# Fitting a nanobody to a KilA-N domain

The binder covered a patch of the KilA-N DNA-binding domain-containing protein from Spiribacter where nonpolar helix and strand side chains lay beside charged loops. All structures, and the binding effects inferred from them, were computed rather than measured.

Target: MNPPGTALYRHRGVDVATLRQLDQWAAAPKGTAFRAFKRCQAGLVEERDFFVEPIDAPSDAAAAALIERLRADGRLYPSSHVAILLSRAACSRLQVMPGSDGR

Starting nanobody, numbered sequentially: EVQLQASGGGLVQPGGSLRLSCAASGISSSRPRMSWYRQAPGKQREVVATIASSDRIKYQDSVEGRFTISRDMAKNTVYLQMNSLKPEDTAVYFCNAWDYDNPDALYWGQGTQVTVSS

Computed backbone of the complex, before any changes:
Amino acid sequence: MNPPGTALYRHRGVDVATLRQLDQWAAAPKGTAFRAFKRCQAGLVEERDFFVEPIDAPSDAAAAALIERLRADGRLYPSSHVAILLSRAACSRLQVMPGSDGR
Amino acid sequence: EVQLQASGGGLVQPGGSLRLSCAASGISSSRPRMSWYRQAPGKQREVVATIASSDRIKYQDSVEGRFTISRDMAKNTVYLQMNSLKPEDTAVYFCNAWDYDNPDALYWGQGTQVTVSS
């Protein structure tokens, strides 16, 4: 069994997690981590703190393989068209880690 | 309703230039994340250039130094200036947009054909 928050993935040399992983870690409904991401977004830098991969048009072969793994592992919501991949530091800043109320 | 319209394609000789436009309407953000993609015959669609809401830009290695993405906020339009065109750049070019409001919503425009041939 994979405990919440321990199954990190590798993307462009960075350990990353998805929004769904953060929701699962917080035992929170869909959208909880995304709202936290939106609140923090002005302080986050794309290509450093988070990465964006359109799920049906990933940026390269490595991203395509990662998307397939994320799907297979249940780390993406079926309705998502964009994978938002958060660094470890970004996950901490969102404050949806265990013990938070998902704010 | 969100609509993206890509235009400016055409037939050019190798070494020539084209400027593509992607006009956006109906997007709530004034600075959506926008990308240009291309798809050559028999190949998968690939990202060419991206401009983030911060105006941070990323290019595919094969076009860096030849192509320039830019944004005109007054016209809600993103451009792709393509210089030093090669036959390998022949493709249908598409734009997409994501306004950071909804990971469940990504918008694509219709493509515009670029042909680089002697």
């Amino acid at each position: 069994m994979n405990p919440p928050g321990t199954a990190l993935y590798r993307h462009r040399g960075v350990d990353v997690a998805t929004l769904r992983q953060l929701d699962q870690w917080a035992a929170a409904p869909k959208g909880t981590a995304f709202r936290a991401f939106k609140r923090c977004q002005a302080g986050l830098v794309e290509e450093r703190d988070f990465f964006v991969e359109p799920i049906d048009a990933p940026s390269d072969a490595a991203a395509a393989a990662l998307i397939e793994r994320l799907r297979a592992d249940g780390r993406l919501y079926p309705s998502s068209h964009v994978a938002i991949l958060l660094s470890r530091a970004a996950c901490s800043r969102l404050q949806v880690m265990p013990g938070s109320d998902g704010r | 309703e969100v609509q993206l319209q890509a235009s400016g394609g055409g037939l050019v000789q190798p070494g020539g230039s084209l400027r593509l436009s992607c006009a956006a309407s109906g997007i709530s953000s004034s600075r959506p994340r926008m990308s240009w993609y291309r798809q050559a015959p028999g190949k998968q669609r690939e990202v060419v250039a991206t401009i983030a809401s911060s105006d941070r830009i990323k290019y595919q290695d094969s076009v860096e130094g030849r192509f320039t993405i830019s944004r005109d906020m007054a016209k809600n339009t993103v451009y792709l200036q393509m210089n030093s065109l090669k036959p390998e750049d022949t493709a249908v070019y598409f734009c997409n947009a994501w306004d950071y409001d909804n990971p469940d919503a990504l918008y694509w425009g219709q493509g515009t054909q670029v042909t680089v041939s002697s």

Each candidate was built from, and compared with, the parent, meaning the best design up to that point. Residues belong to the binder unless marked as the target's.

## 1. R33H

R33H sharply decreased predicted affinity. In CDR1, R33 had formed a salt bridge with target E46 and a hydrogen bond to the backbone of target V52. Histidine still hydrogen-bonded to that glutamate and touched the valine, but lost the bridge and the backbone bond, probably because it is shorter and mostly uncharged.

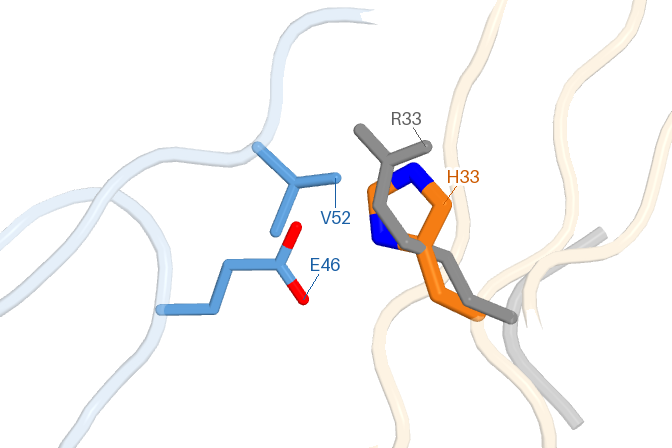
R33H beside target E46 and V52, with the old side chain gray, the new one orange and target residues blue. Here and below, any dashes link polar atoms that lie close in one sampled model; some don't hold up in repeat predictions, and the text doesn't count them.

## 2. W98T+Y100V

W98T+Y100V was strongly disfavored by the calculation. In CDR3, W98 had covered target V52, V82 and I84; threonine reached only the valines. V100 touched target F37 and I84, abandoning tyrosine's contacts with target Q41 and F50 and its hydrogen bond to target E46. Removing two large rings plausibly left this surface poorly filled.

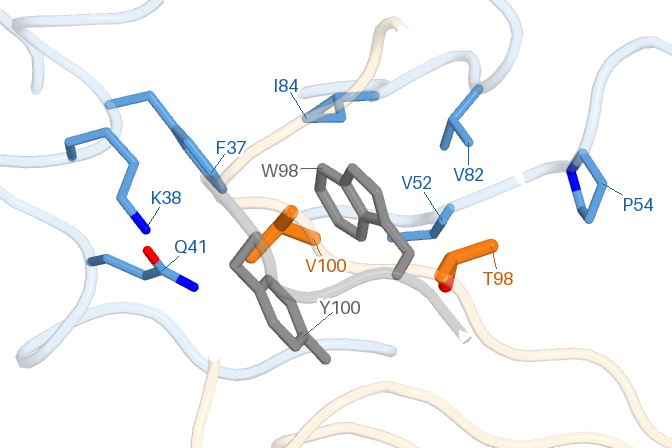
W98T+Y100V near target F37, Q41, V52, V82 and I84.

## 3. K58H+D101L+L106F

K58H+D101L+L106F was predicted to weaken binding greatly. In CDR2, histidine replaced the salt bridge between K58 and target E47 with simple contact. In CDR3, position 101 stayed peripheral, while F106 kept leucine's contacts with target P54 and V82 and added target H81. Y100 also lost its hydrogen bond, and D104 its salt bridge to target K30, so the cost could not be assigned to one change.

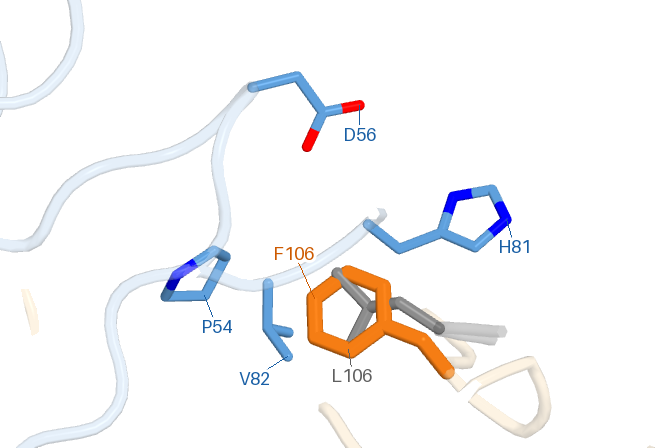
L106F among target P54, D56, H81 and V82.

## 4. R33D+A52S

R33D+A52S was expected to be a much weaker binder. No reliable binding arrangement emerged, leaving the new contacts unknown. A52 in CDR2 had only grazed target E46. Aspartate at 33 might repel that former salt-bridge partner, though the mutations were not separated.

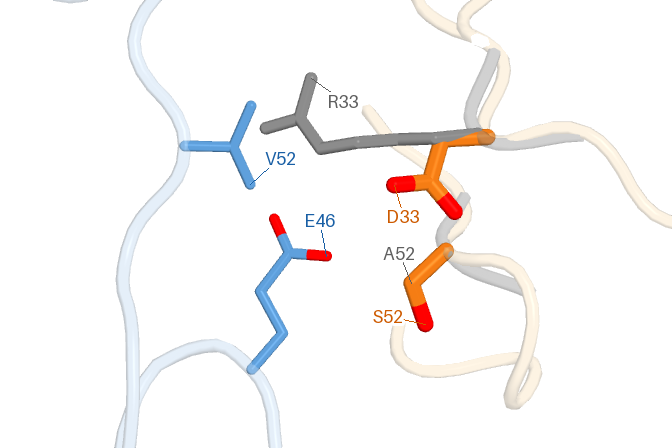
R33D+A52S laid onto the parent's pose, beside target E46 and V52.

## 5. D101N+D104E+L106K

With D101N+D104E+L106K, predicted affinity decreased steeply. N101 remained marginal. E104 exchanged aspartate's bonds to target K30 and S79 for a backbone hydrogen bond with target H81. K106 formed a salt bridge with target D56 but left target P54 and V82. The new polar bonds, including some from CDR2, apparently could not offset these losses.

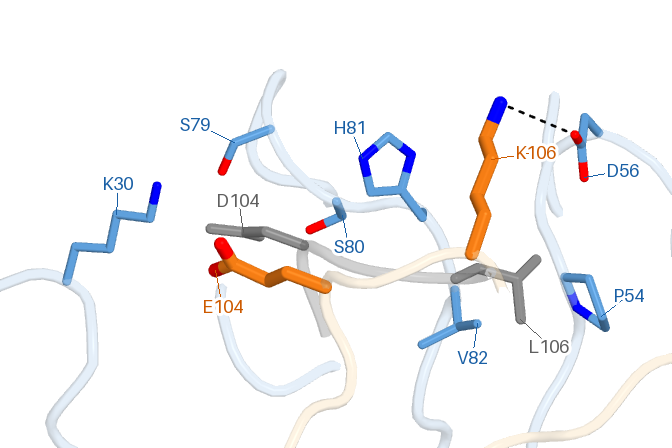
D104E+L106K near target K30, P54, D56, S79, H81 and V82.

## 6. R33W

The calculation heavily disfavored R33W. Tryptophan lay against target V52 and P54 but made none of arginine's polar bonds, and L106 lost its hold on target P54 and V82. As with histidine, a ring seemed a poor substitute for a long, positive side chain.

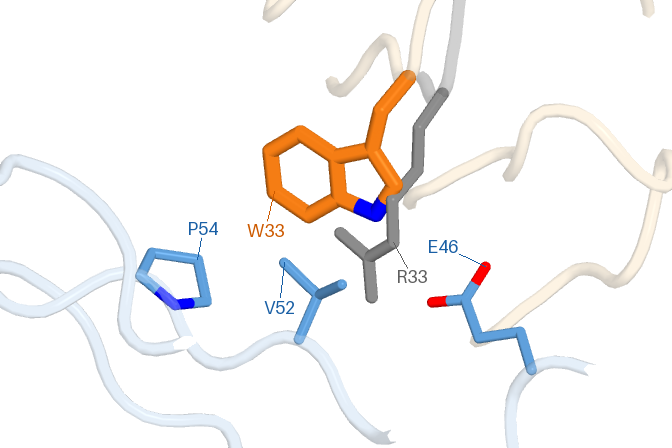
R33W beside target E46, V52 and P54.

## 7. R56K+P103A+L106E

R56K+P103A+L106E was predicted to weaken binding severely, and the complex could not be placed with confidence. R56 in CDR2 had been peripheral, whereas P103 in CDR3 had touched target F34 and made backbone hydrogen bonds with target H81 and V82. Loosening that loop or putting charge against leucine's nonpolar partners were possible, untested causes.

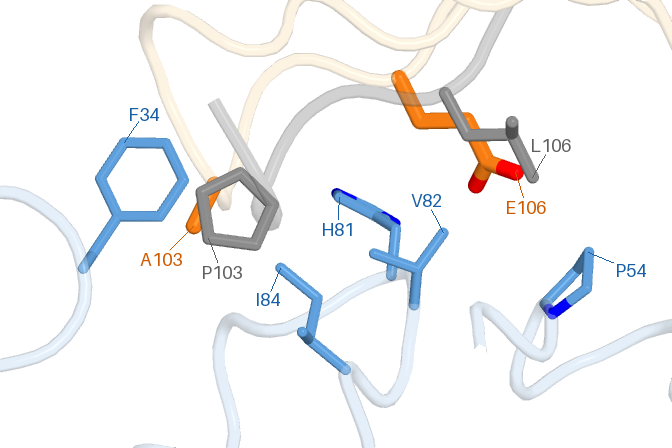
P103A+L106E near target F34, P54, H81, V82 and I84.

## 8. Y100R

Y100R increased predicted affinity and became the parent. Arginine kept tyrosine's contacts with target Q41 and F50, but traded the bond to target E46 for hydrogen bonds to the backbone of target Q41 and L44. The binder also shifted: R33 gained a salt bridge with target E47, S53 bonded to target E46, and D104 lost its bridge to target K30. The benefit may have come partly from this repositioning.

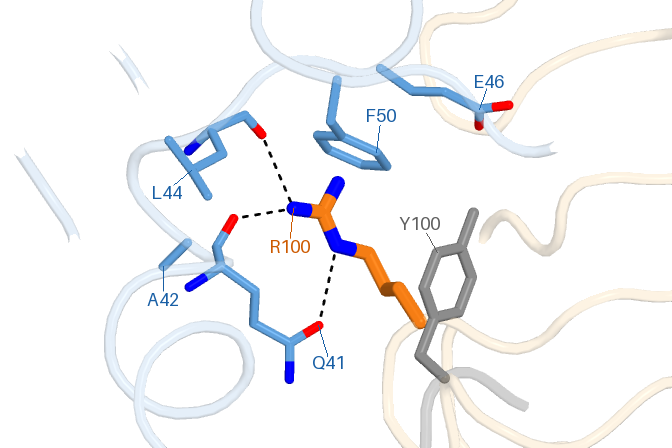
Y100R among target Q41, L44, E46 and F50.

## 9. S53N

S53N was disfavored by the calculation. In CDR2, serine had bonded to target E46 through both backbone and side chain; asparagine kept only the backbone bond. S54 also lost its bond to that glutamate's backbone, and K58 replaced R33 in bridging to target E47. A short hydroxyl side chain appeared to fit better here.

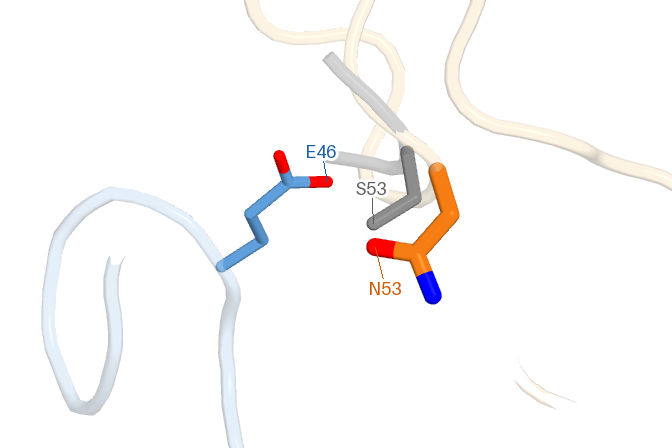
S53N beside target E46.

## 10. D104G

D104G left predicted affinity essentially unchanged, and the parent was retained. Aspartate, already without its salt bridge, had rested against target F34, which glycine hardly reached. That contact seemed dispensable.

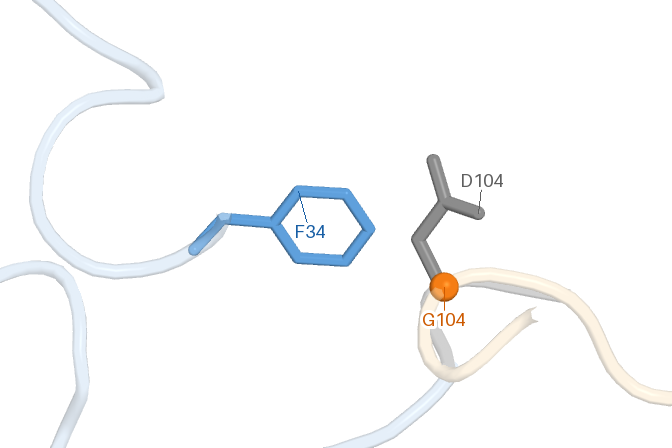
D104G beside target F34.

## 11. R56T+R100P+D101N

R56T+R100P+D101N was predicted to strengthen binding and became the parent. T56 still touched target E47 but lacked arginine's bond to its backbone. P100 gave up the bonds to target Q41 and L44, N101 preserved aspartate's hydrogen bond to target Q41, and K58 came against target R12. These contacts did not explain the gain. Proline may have stiffened CDR3, but no mutation was isolated.

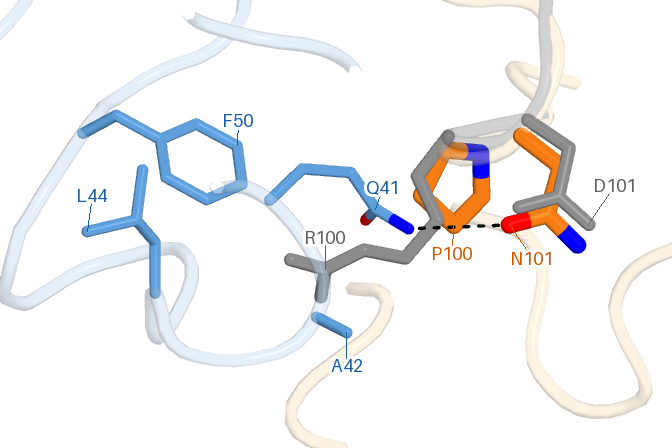
R100P+D101N near target Q41, A42, L44 and F50.

## 12. K58R+D104G

The calculation favored K58R+D104G, which became the parent. Like lysine, R58 lay against the positive target R12, but it also formed a salt bridge with target E47. G104 withdrew from target F34, and L106 gained contact with target H81. The bridge was a plausible contributor, since D104G alone had been neutral in an earlier parent, but K58R was never tested alone.

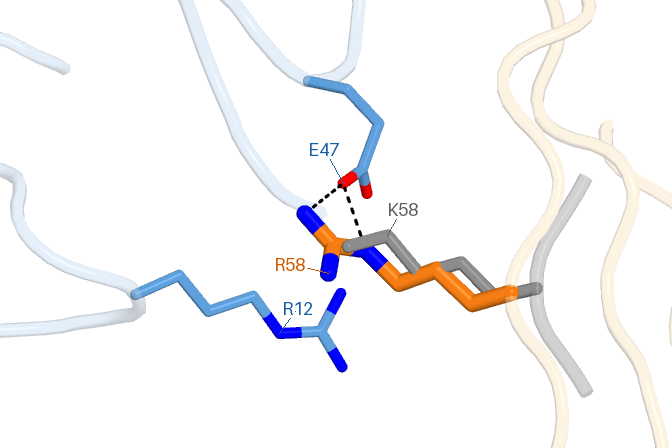
K58R beside target R12 and E47.

## 13. R58L+P100V+G104N

Predicted affinity decreased with R58L+P100V+G104N. Leucine lost the salt bridge and scarcely reached target R12 or E47. V100 and N104 made fuller contact with target Q41 and F34, respectively, but N101 lost its hydrogen bond. The added contact apparently did not repay the missing polar bonds.

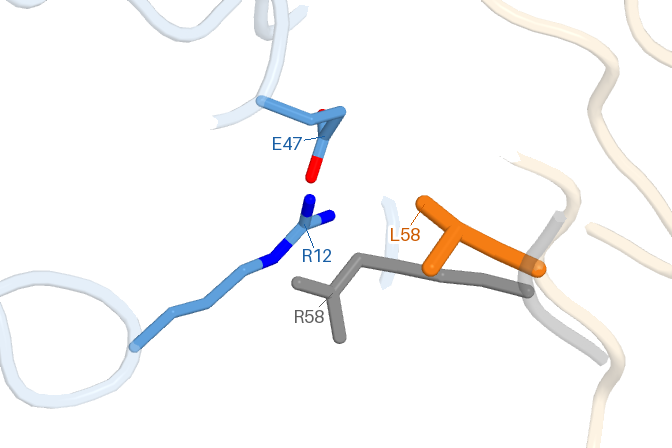
R58L beside target R12 and E47.

## 14. T56Y

T56Y was expected to bind about as well as the parent and was not adopted. Tyrosine, like threonine, simply leaned on target E47, suggesting room for bulk without any reward for it.

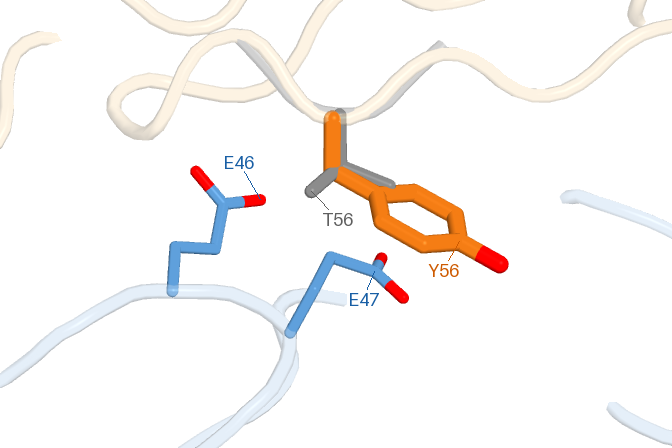
T56Y near target E46 and E47.

## 15. A52P+T56Y+A105I

A52P+T56Y+A105I was expected to be a weaker binder. P52 added target E47 to alanine's contact with target E46, and Y56 spread onto target V45 and R48. I105 in CDR3 remained marginal, while L106 lost target H81. The contacts offered little explanation, though the neutral result for T56Y alone pointed toward the other mutations or their combination.

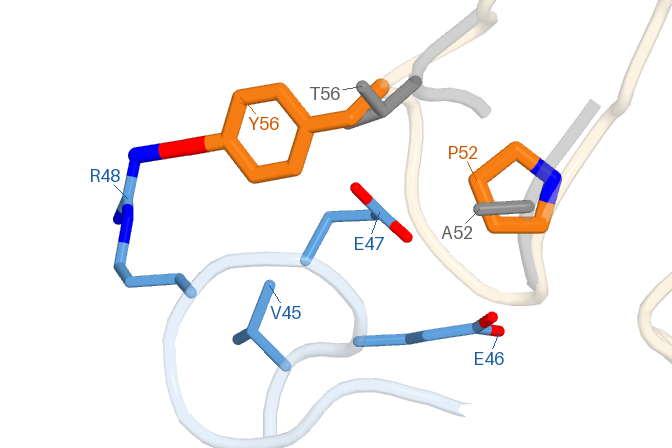
A52P+T56Y along target V45, E46, E47 and R48.

## 16. S53G+R58Y+P103M

S53G+R58Y+P103M caused a large decrease in predicted affinity. G53 lost the side-chain bond to target E46, and Y58 offered target E47 a hydrogen bond in place of a salt bridge. M103 added target I84 to proline's contacts with target F34, F37 and K38, but N101 lost its bond to target Q41. Several polar losses together probably outweighed the extra packing.

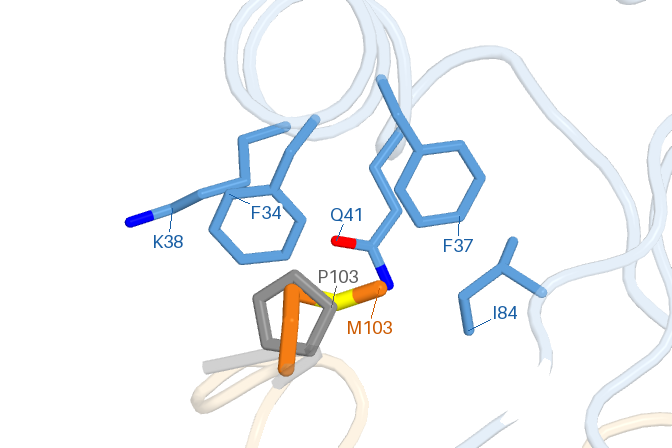
P103M among target F34, F37, K38, Q41 and I84.

## 17. S53T

S53T made no appreciable difference to predicted binding, so the parent stayed. Threonine preserved both hydrogen bonds to target E46, although R33 and S54 no longer nestled against that residue. Together with S53N, this suggested that the hydroxyl mattered.

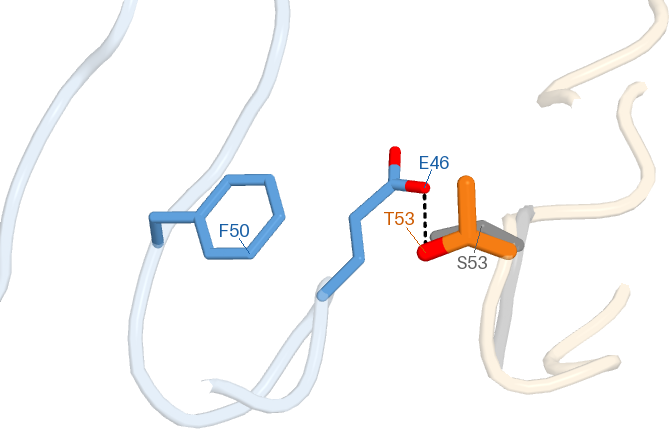
S53T near target E46 and F50.

## What the predictions favored

Candidate 12 was the best overall, differing from the start by R56T+K58R+Y100P+D101N+D104G. Its interface was modelled with confidence, and it was expected to be a much stronger binder.

Final nanobody: EVQLQASGGGLVQPGGSLRLSCAASGISSSRPRMSWYRQAPGKQREVVATIASSDTIRYQDSVEGRFTISRDMAKNTVYLQMNSLKPEDTAVYFCNAWDPNNPGALYWGQGTQVTVSS

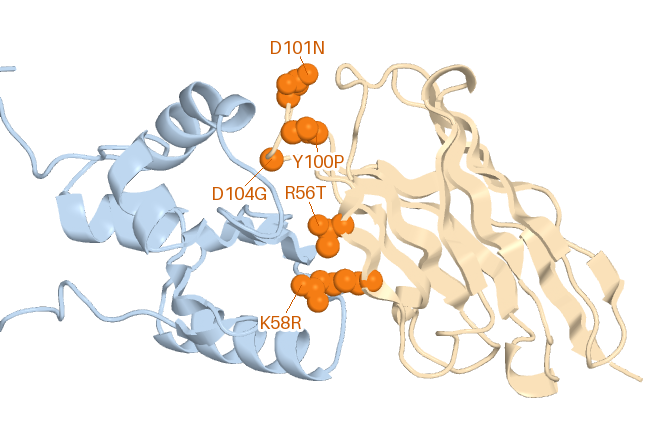
The final complex, with the target pale blue, the binder pale orange and side chains that differ from the start as orange spheres.

At target E46 and E47, the predictions favored long, positive side chains and a small hydrogen-bond donor. Single mutations supported arginine at 33 and serine or threonine at 53. Arginine at 58 was supported only in combination, as were proline at 100 and asparagine at 101, near target Q41.

The nonpolar surface was best served by ring-shaped or aliphatic partners: W98 against target F37, F50, V52, V82 and I84, P103 against target F34 and F37, and L106 against target P54 and V82. These three were changed only alongside other positions, so their individual importance remained uncertain. Framework Y37, V47 and W108 met the target loop at A57 and S59 and were never varied.

Positions 56 and 104 tolerated some variation. The predictions argued against replacing R33 or removing the hydroxyl at 53 and, less decisively, against removing the positive charge at 58, shrinking W98, replacing P103 or placing a charge at 106.